The target is a bacterial iron-sulfur cluster assembly accessory protein, or possibly one domain of it.

Target sequence: MELTFTPKAERFIQRMITFGGGSSASAFRLAVKPGGCSGLSYEFRIVESPEPGDVAITSSGIPVFLEQESVPFLNGVVVDCEDSLMHTGLVFTNPNAAASCGCGTSFTPKE

Starting minibinder sequence: PRFMVELDPDDPDHNILWVFGWSEKRRGWYPEAYRVLKTASKKLIRRRINEGVRILERIIANQ

Folding the sequences together gives this model.
Amino acid sequence: MELTFTPKAERFIQRMITFGGGSSASAFRLAVKPGGCSGLSYEFRIVESPEPGDVAITSSGIPVFLEQESVPFLNGVVVDCEDSLMHTGLVFTNPNAAASCGCGTSFTPKE
Amino acid sequence: PRFMVELDPDDPDHNILWVFGWSEKRRGWYPEAYRVLKTASKKLIRRRINEGVRILERIIANQ
Repeated sequence: MELTFTPKAERFIQRMITFGGGSSASAFRLAVKPGGCSGLSYEFRIVESPEPGDVAITSSGIPVFLEQESVPFLNGVVVDCEDSLMHTGLVFTNPNAAASCGCGTSFTPKE
Repeated sequence: PRFMVELDPDDPDHNILWVFGWSEKRRGWYPEAYRVLKTASKKLIRRRINEGVRILERIIANQ
């Protein structure tokens, strides 16, 4: 399993956990769900515990849970953070995508 | 909904405004983040919070 977070994304996610979490067990949970302009989209939220079957990983000390069913779609993904004029957020580069939305949050899977 | 303003460690002219929405179905906090100038008025900050809340409420309602 190879999932990479840039230093900027790591700092952003740590702040997300710090401000959104309620405990020392708080973590960033990442999944791939149907939706978005390209068929699949990345879904993330701050959770206090894993769901059954979640894969636990750590990136530079940041606790991350991955939805088990999403893992094949996440292999090789690079998670970065981009600022625009008034918004900041995570963007995803996915080598498993046949096409990606210009916003960086959805994609069309390969066969 | 929860919100928080922090200094942007990478940009001395801006703060980051966080807005979080809770999903009972998914048992977690969904985030939105805005860049606001340190000199931003209270009115602008309120507008961004309301915008974030509306976005998060829509996301959570569609679950």

Every structure and every effect on binding described here comes from prediction, and none has been measured.

Trial 1 makes the mutations R2Q and W29N in the starting design, the first incumbent. Binder R2, on strand 1, hydrogen-bonds to the target backbone at F19 and G20, while W29, on strand 3, pairs backbone to backbone with target I46. Computed binding goes down sharply. The variant cannot be placed reliably on the target. Glutamine may lack arginine's reach, or asparagine may support the strand poorly, but the two effects cannot be separated.

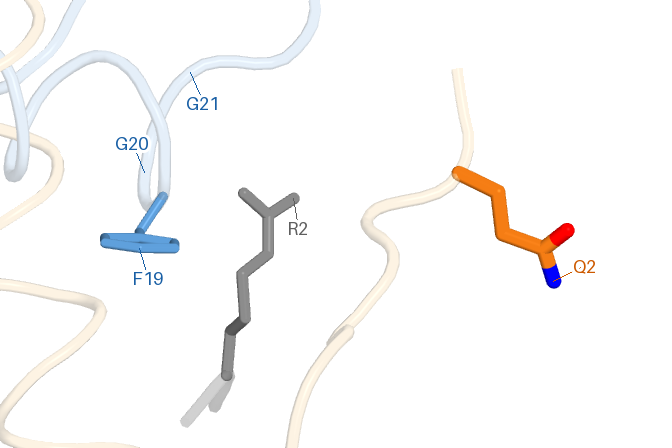
R2Q overlaid on the incumbent's pose near target F19 and G20, with the old side chain gray, the new one orange and target residues blue. The close-ups each come from a single predicted structure, whose polar contacts are dashed; the text counts only contacts that most of the models share.

Trial 2 combines E6I and G28I. Binder E6, on strand 1, lies against target R15 and F19 and forms a salt bridge with R15. G28, on strand 3, only grazes target R45, I46 and V47. The pair is predicted to be strongly deleterious. No dependable binding mode emerges. Losing the salt bridge could matter, as could putting a branched side chain where glycine had none.

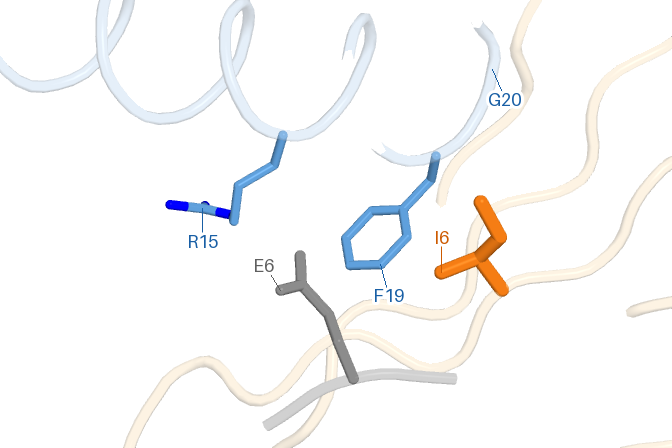
E6I overlaid on the incumbent's pose, with target R15, F19 and G20.

Trial 3 tests E6R alone, reversing the charge of the binder residue that meets target R15 and F19. This is predicted to impair binding severely. The model no longer settles on a complex, plausibly because the new arginine brings a long, positive side chain up against target R15.

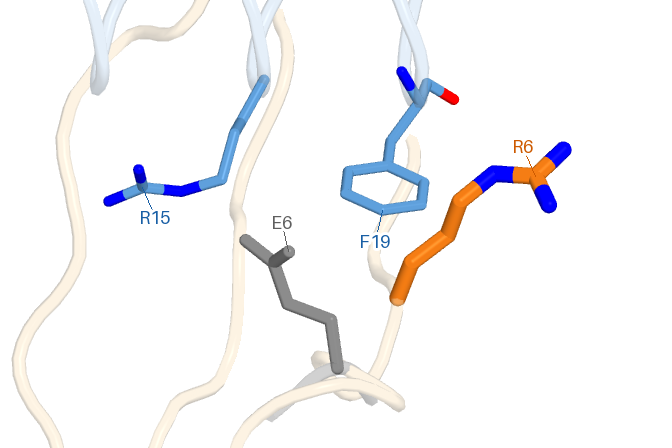
E6R overlaid on the incumbent's pose, beside target R15 and F19.

Trial 4 pairs R26H with A33R. Binder R26, in a loop, rests against target R45, hydrogen-bonds to it through the backbone and sits near the like-charged target K33. Binder A33, on strand 3, touches target F12 and makes backbone hydrogen bonds with H87 and T88. The combination is computed to be highly unfavorable. Its placement is uncertain. Arginine may be too large for the space beside F12, though R26H could also contribute.

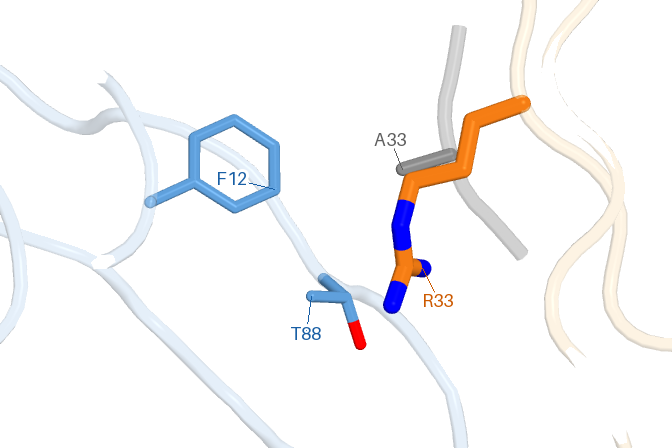
A33R with target F12 and T88.

Trial 5 introduces E6W and Y30D. Binder E6 has its salt bridge to target R15, and Y30, on strand 3, lies across target E43 and R45 and hydrogen-bonds to E43. Computed binding falls steeply. No trustworthy complex is found. Aspartate would remove the ring and set a negative charge near E43, and tryptophan may crowd R15 and F19. Either could be responsible.

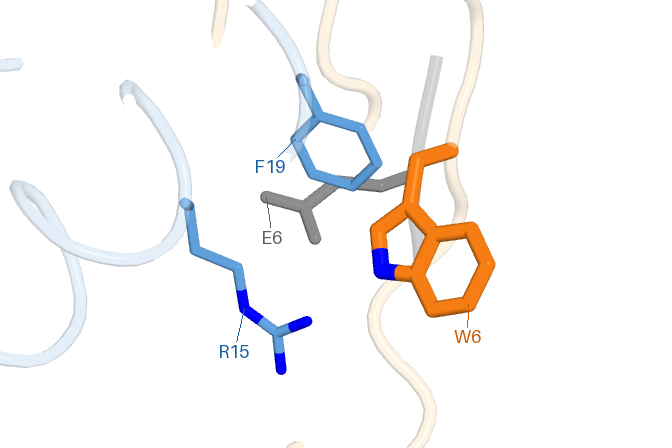
E6W with target R15 and F19.

Trial 6 makes E6T, shortening the binder side chain that contacts target R15 and F19. The mutation is predicted to improve binding, and the variant becomes the incumbent. T6 keeps the contact with F19 and gives up R15, while binder F20 loses touch with target M16. The salt bridge from position 6 is thus dispensable. Threonine is small, uncharged and well suited to strands, which may explain why it fares better than arginine. It also suggests that the lost charge alone does not account for trials 2 and 5.

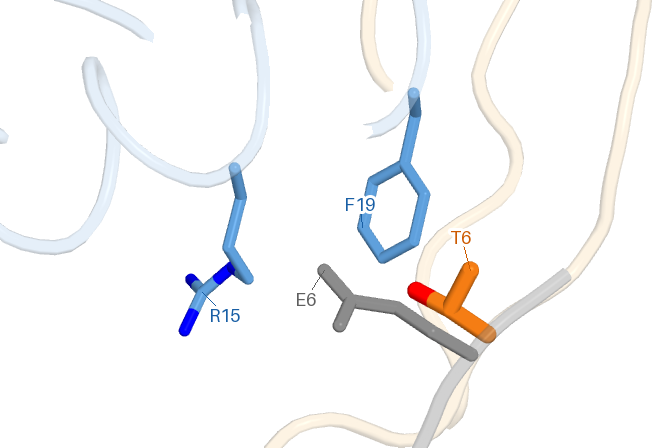
E6T with target R15 and F19.

Trial 7 tries W29Y in the new incumbent, at the binder position whose backbone pairs with target I46. The exchange is predicted to be neutral, so W29 stays. Y29 makes the same backbone pairing. Another aromatic residue that favors strands can apparently do tryptophan's job.

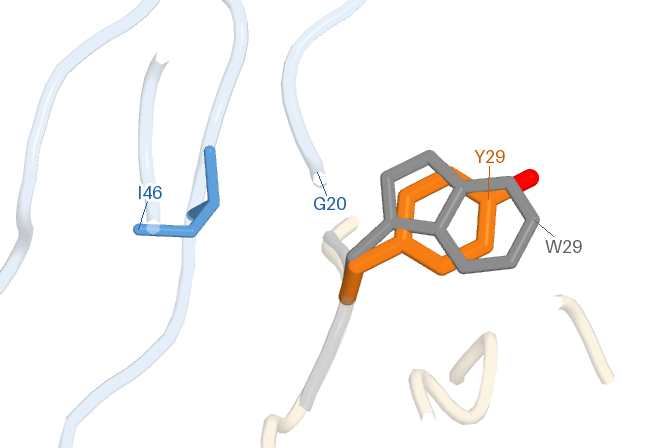
W29Y with target G20 and I46.

Trial 8 makes H14F on binder strand 2, where histidine has no persistent contact with the target. Computed binding is essentially unchanged, and the mutation is set aside. F14 just brushes target L85. Elsewhere, binder R2 gains contact with target G20, and binder R35 loses a hydrogen bond to the L85 backbone. The new ring probably buries too little surface to matter.

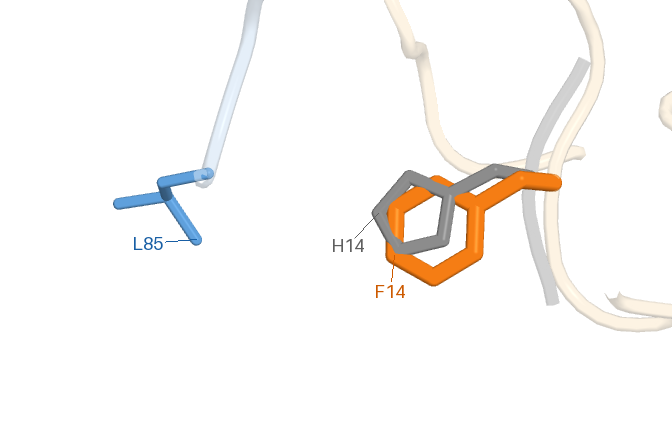
H14F with target L85.

Trial 9 tests E32F. Binder E32, on strand 3, hydrogen-bonds to target H87. The mutation is computed to be unfavorable. F32 lies against H87 but cannot replace the hydrogen bond, and the backbone bond from binder A33 to H87 also disappears. In this design, the histidine seems better served by a polar partner than by a nonpolar ring.

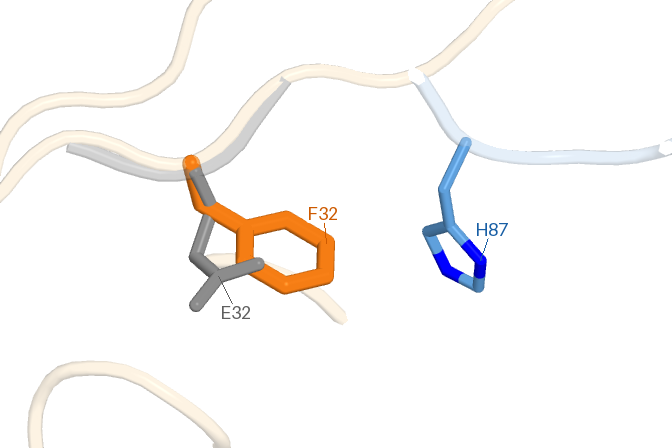
E32F with target H87.

Trial 10 places E51I in the binder's helix, at a position with no lasting target contact. The predicted effect is neutral, and the incumbent stands. I51 also stays clear of the target, while binder R48 gains contact with target M86. The bond from binder A33 to target H87 is lost again, this time without a net penalty, which suggests that E32's own hydrogen bond was the more important loss in trial 9.

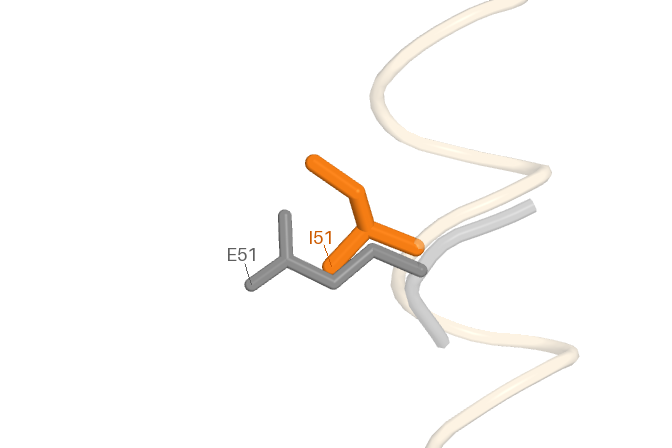
E51I, with no target residue close enough to be drawn.

Trial 11 makes G28L alone, where the binder's glycine skims target R45, I46 and V47. It is predicted to be severely deleterious. The binder has no well-defined position on the target. Along with G28I in trial 2, this suggests that position 28 lacks room for a bulky side chain or needs a backbone shape that glycine adopts most easily.

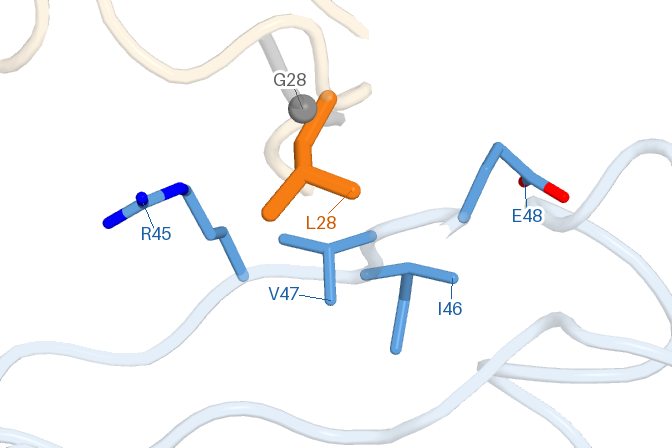
G28L overlaid on the incumbent's pose, with target R45, I46 and V47.

Trial 12 tries R27I on binder strand 3, where arginine makes only glancing contact with target V47. Computed binding holds about level, and R27 is retained. I27 makes a backbone hydrogen bond to target R45, and binder R48 meets target M86. The arginine side chain appears to contribute little here.

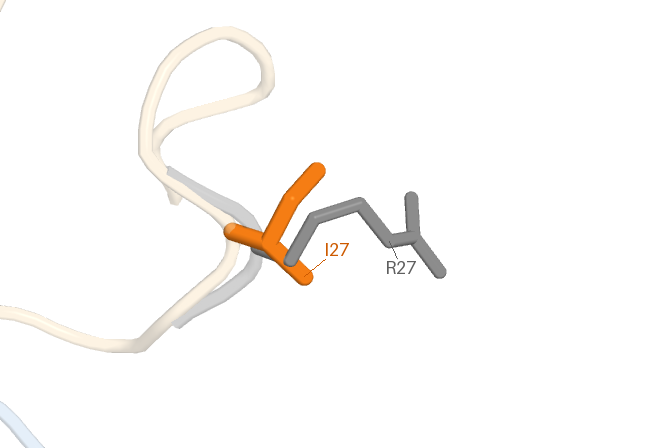
R27I, with no target residue near enough to be shown.

Trial 13 introduces I16Q on binder strand 2, where isoleucine rests against target T88. Computed binding drops sharply. The complex can no longer be modelled with confidence. That small contact hardly explains so large an effect, and the branched, nonpolar side chain may also help hold the binder's sheet in shape.

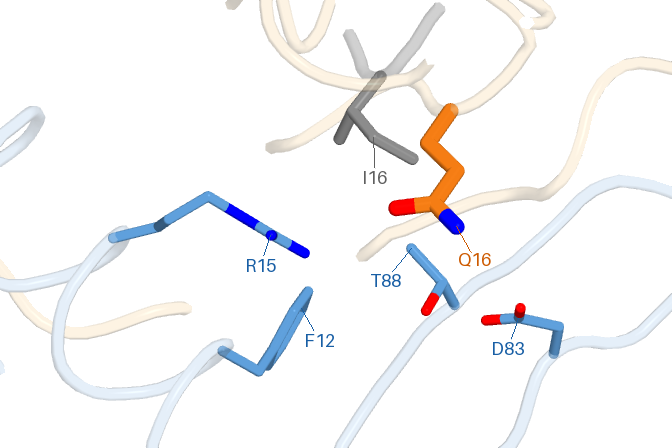
I16Q overlaid on the incumbent's pose, with target F12, R15, D83 and T88.

Trial 14 combines H14F with L37K, on binder strands 2 and 3. Neither original residue touches the target consistently. The pair is predicted to be beneficial, and both mutations join E6T in the incumbent. The new residues make no regular target contact either, but the interface shifts. Binder D8 gains a salt bridge with target R15, and binder M4 moves from target F19 to G20. Binder R2 loses its hydrogen bond to G20, and binder I16 leaves target T88. The benefit appears indirect. H14F alone was neutral, so L37K may act by itself or only in combination with it.

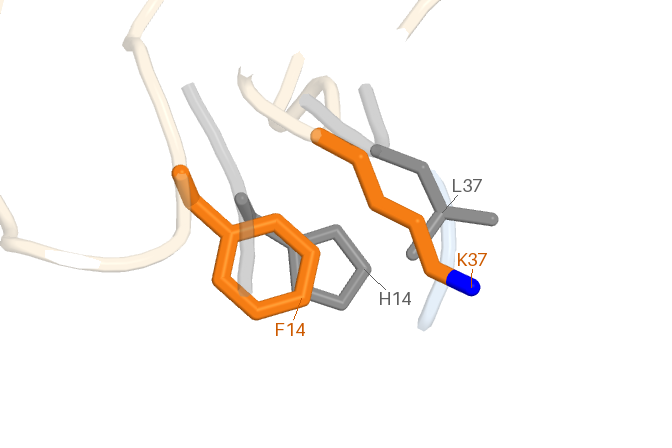
H14F and L37K, with no target residue close enough to be drawn.

Trial 15 makes R26H and W29D. Binder R26 contacts target R45 and sits near K33, and W29 pairs with the backbone of target I46. The mutations are predicted to impair binding greatly. H26 and D29 preserve the contacts with R45 and I46, and the like-charge encounter with K33 is gone. However, binder D8 loses its salt bridge to target R15, and binder M4 returns to target F19. Aspartate, like asparagine in trial 1, may support strand 3 less well than an aromatic residue, but R26H is not ruled out.

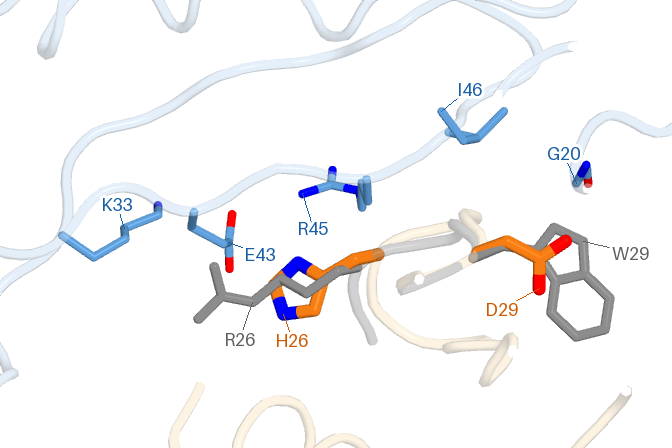
R26H and W29D with target K33, E43, R45 and I46.

Trial 16 pairs D8E with D10N. Binder D8, on strand 1, touches target R15 and F19 and forms a salt bridge with R15. D10, in the adjoining loop, forms salt bridges with target R11 and R15 and a backbone hydrogen bond to R11. Computed binding goes down. E8 keeps the salt bridge and the F19 contact, whereas N10 only grazes R15. Binder R35 also loses its salt bridge to target D83, and a few new contacts elsewhere do not compensate. The missing charge at position 10 is the likeliest cause, although D10N is not tested alone.

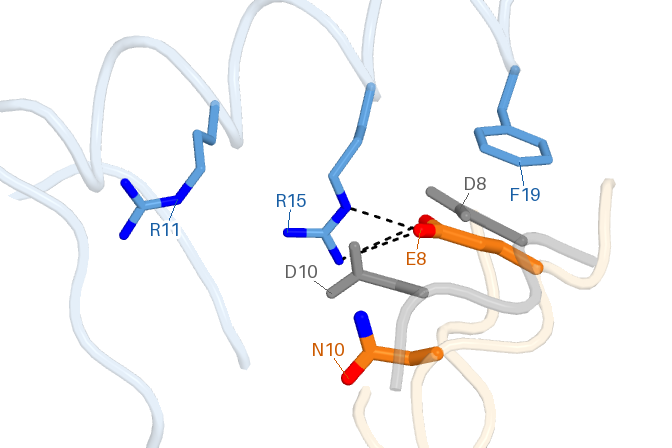
D8E and D10N with target R11, R15 and F19.

Trial 17 combines W18N and A33Y. Binder W18, on strand 2, covers target F12, R15, M16 and F19. A33 fits against target F12 and T88 and pairs with the T88 backbone. Together the mutations are computed to be very unfavorable. No convincing binding mode remains. Asparagine would strip away a broad nonpolar contact, while tyrosine, like arginine in trial 4, may overfill the alanine's space. Their shares of the loss are unknown.

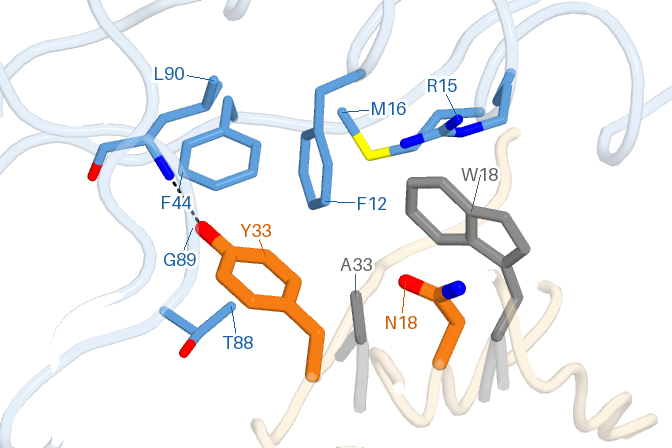
W18N and A33Y with target F12, R15, M16 and T88.

Trial 18 makes F20L on binder strand 2, where the ring lies against target M16, F19 and G20. Computed binding declines steeply. L20 loses M16 and scarcely reaches F19 and G20. Binder D8 also gives up its salt bridge with target R15 and ends up near the like-charged target D83. Leucine is nonpolar too, so this patch probably needs the size and flat face of an aromatic ring.

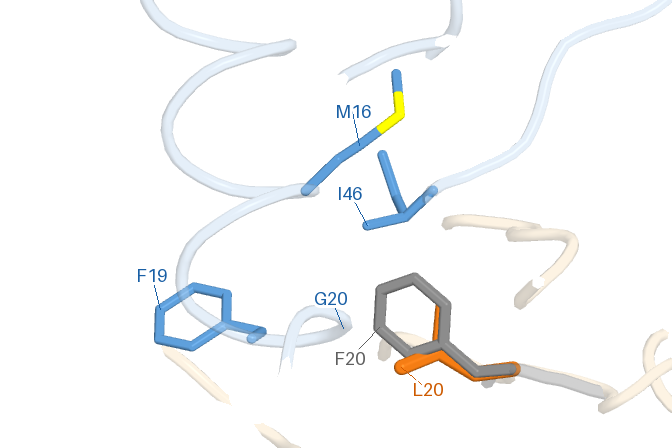
F20L with target M16, F19, G20 and I46.

The best design carries E6T, H14F and L37K. Its interface is modelled with confidence, and it is predicted to bind far better than the starting design.

Final sequence: PRFMVTLDPDDPDFNILWVFGWSEKRRGWYPEAYRVKKTASKKLIRRRINEGVRILERIIANQ

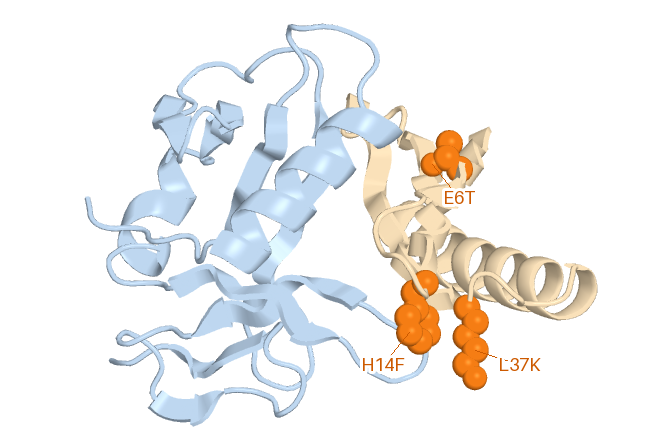
The whole final complex, with the target pale blue, the binder pale orange and the side chains that differ from the start as orange spheres.

The predictions favor a binder that covers the target's helical patch of F12, M16, F19 and G20 with aromatic side chains at positions 18 and 20, with the most direct evidence for phenylalanine at 20. Beside them, position 6 does best with a small, uncharged threonine, and arginine there is best avoided. Acidic residues at binder positions 8 and 10 suit target R11 and R15.

The models also favor keeping binder strand 3 paired with the target backbone, through position 29 at I46, position 33 at T88 and position 35 at M86. This strand seems to want glycine at 28, an aromatic residue at 29 and a small side chain at 33. Binder Y30 against target E43 and R45, and binder R35 against target D83, add polar contacts, and glutamate is preferred to phenylalanine at 32. The advice for positions 10, 18, 30 and 33 rests on paired mutations, and R35 is never varied.

Bulk at binder position 28 and glutamine in place of I16 both carry large predicted penalties, while positions 27 and 51 tolerate isoleucine. F14 with K37 is favored as a pair, even though neither holds a direct contact with the target.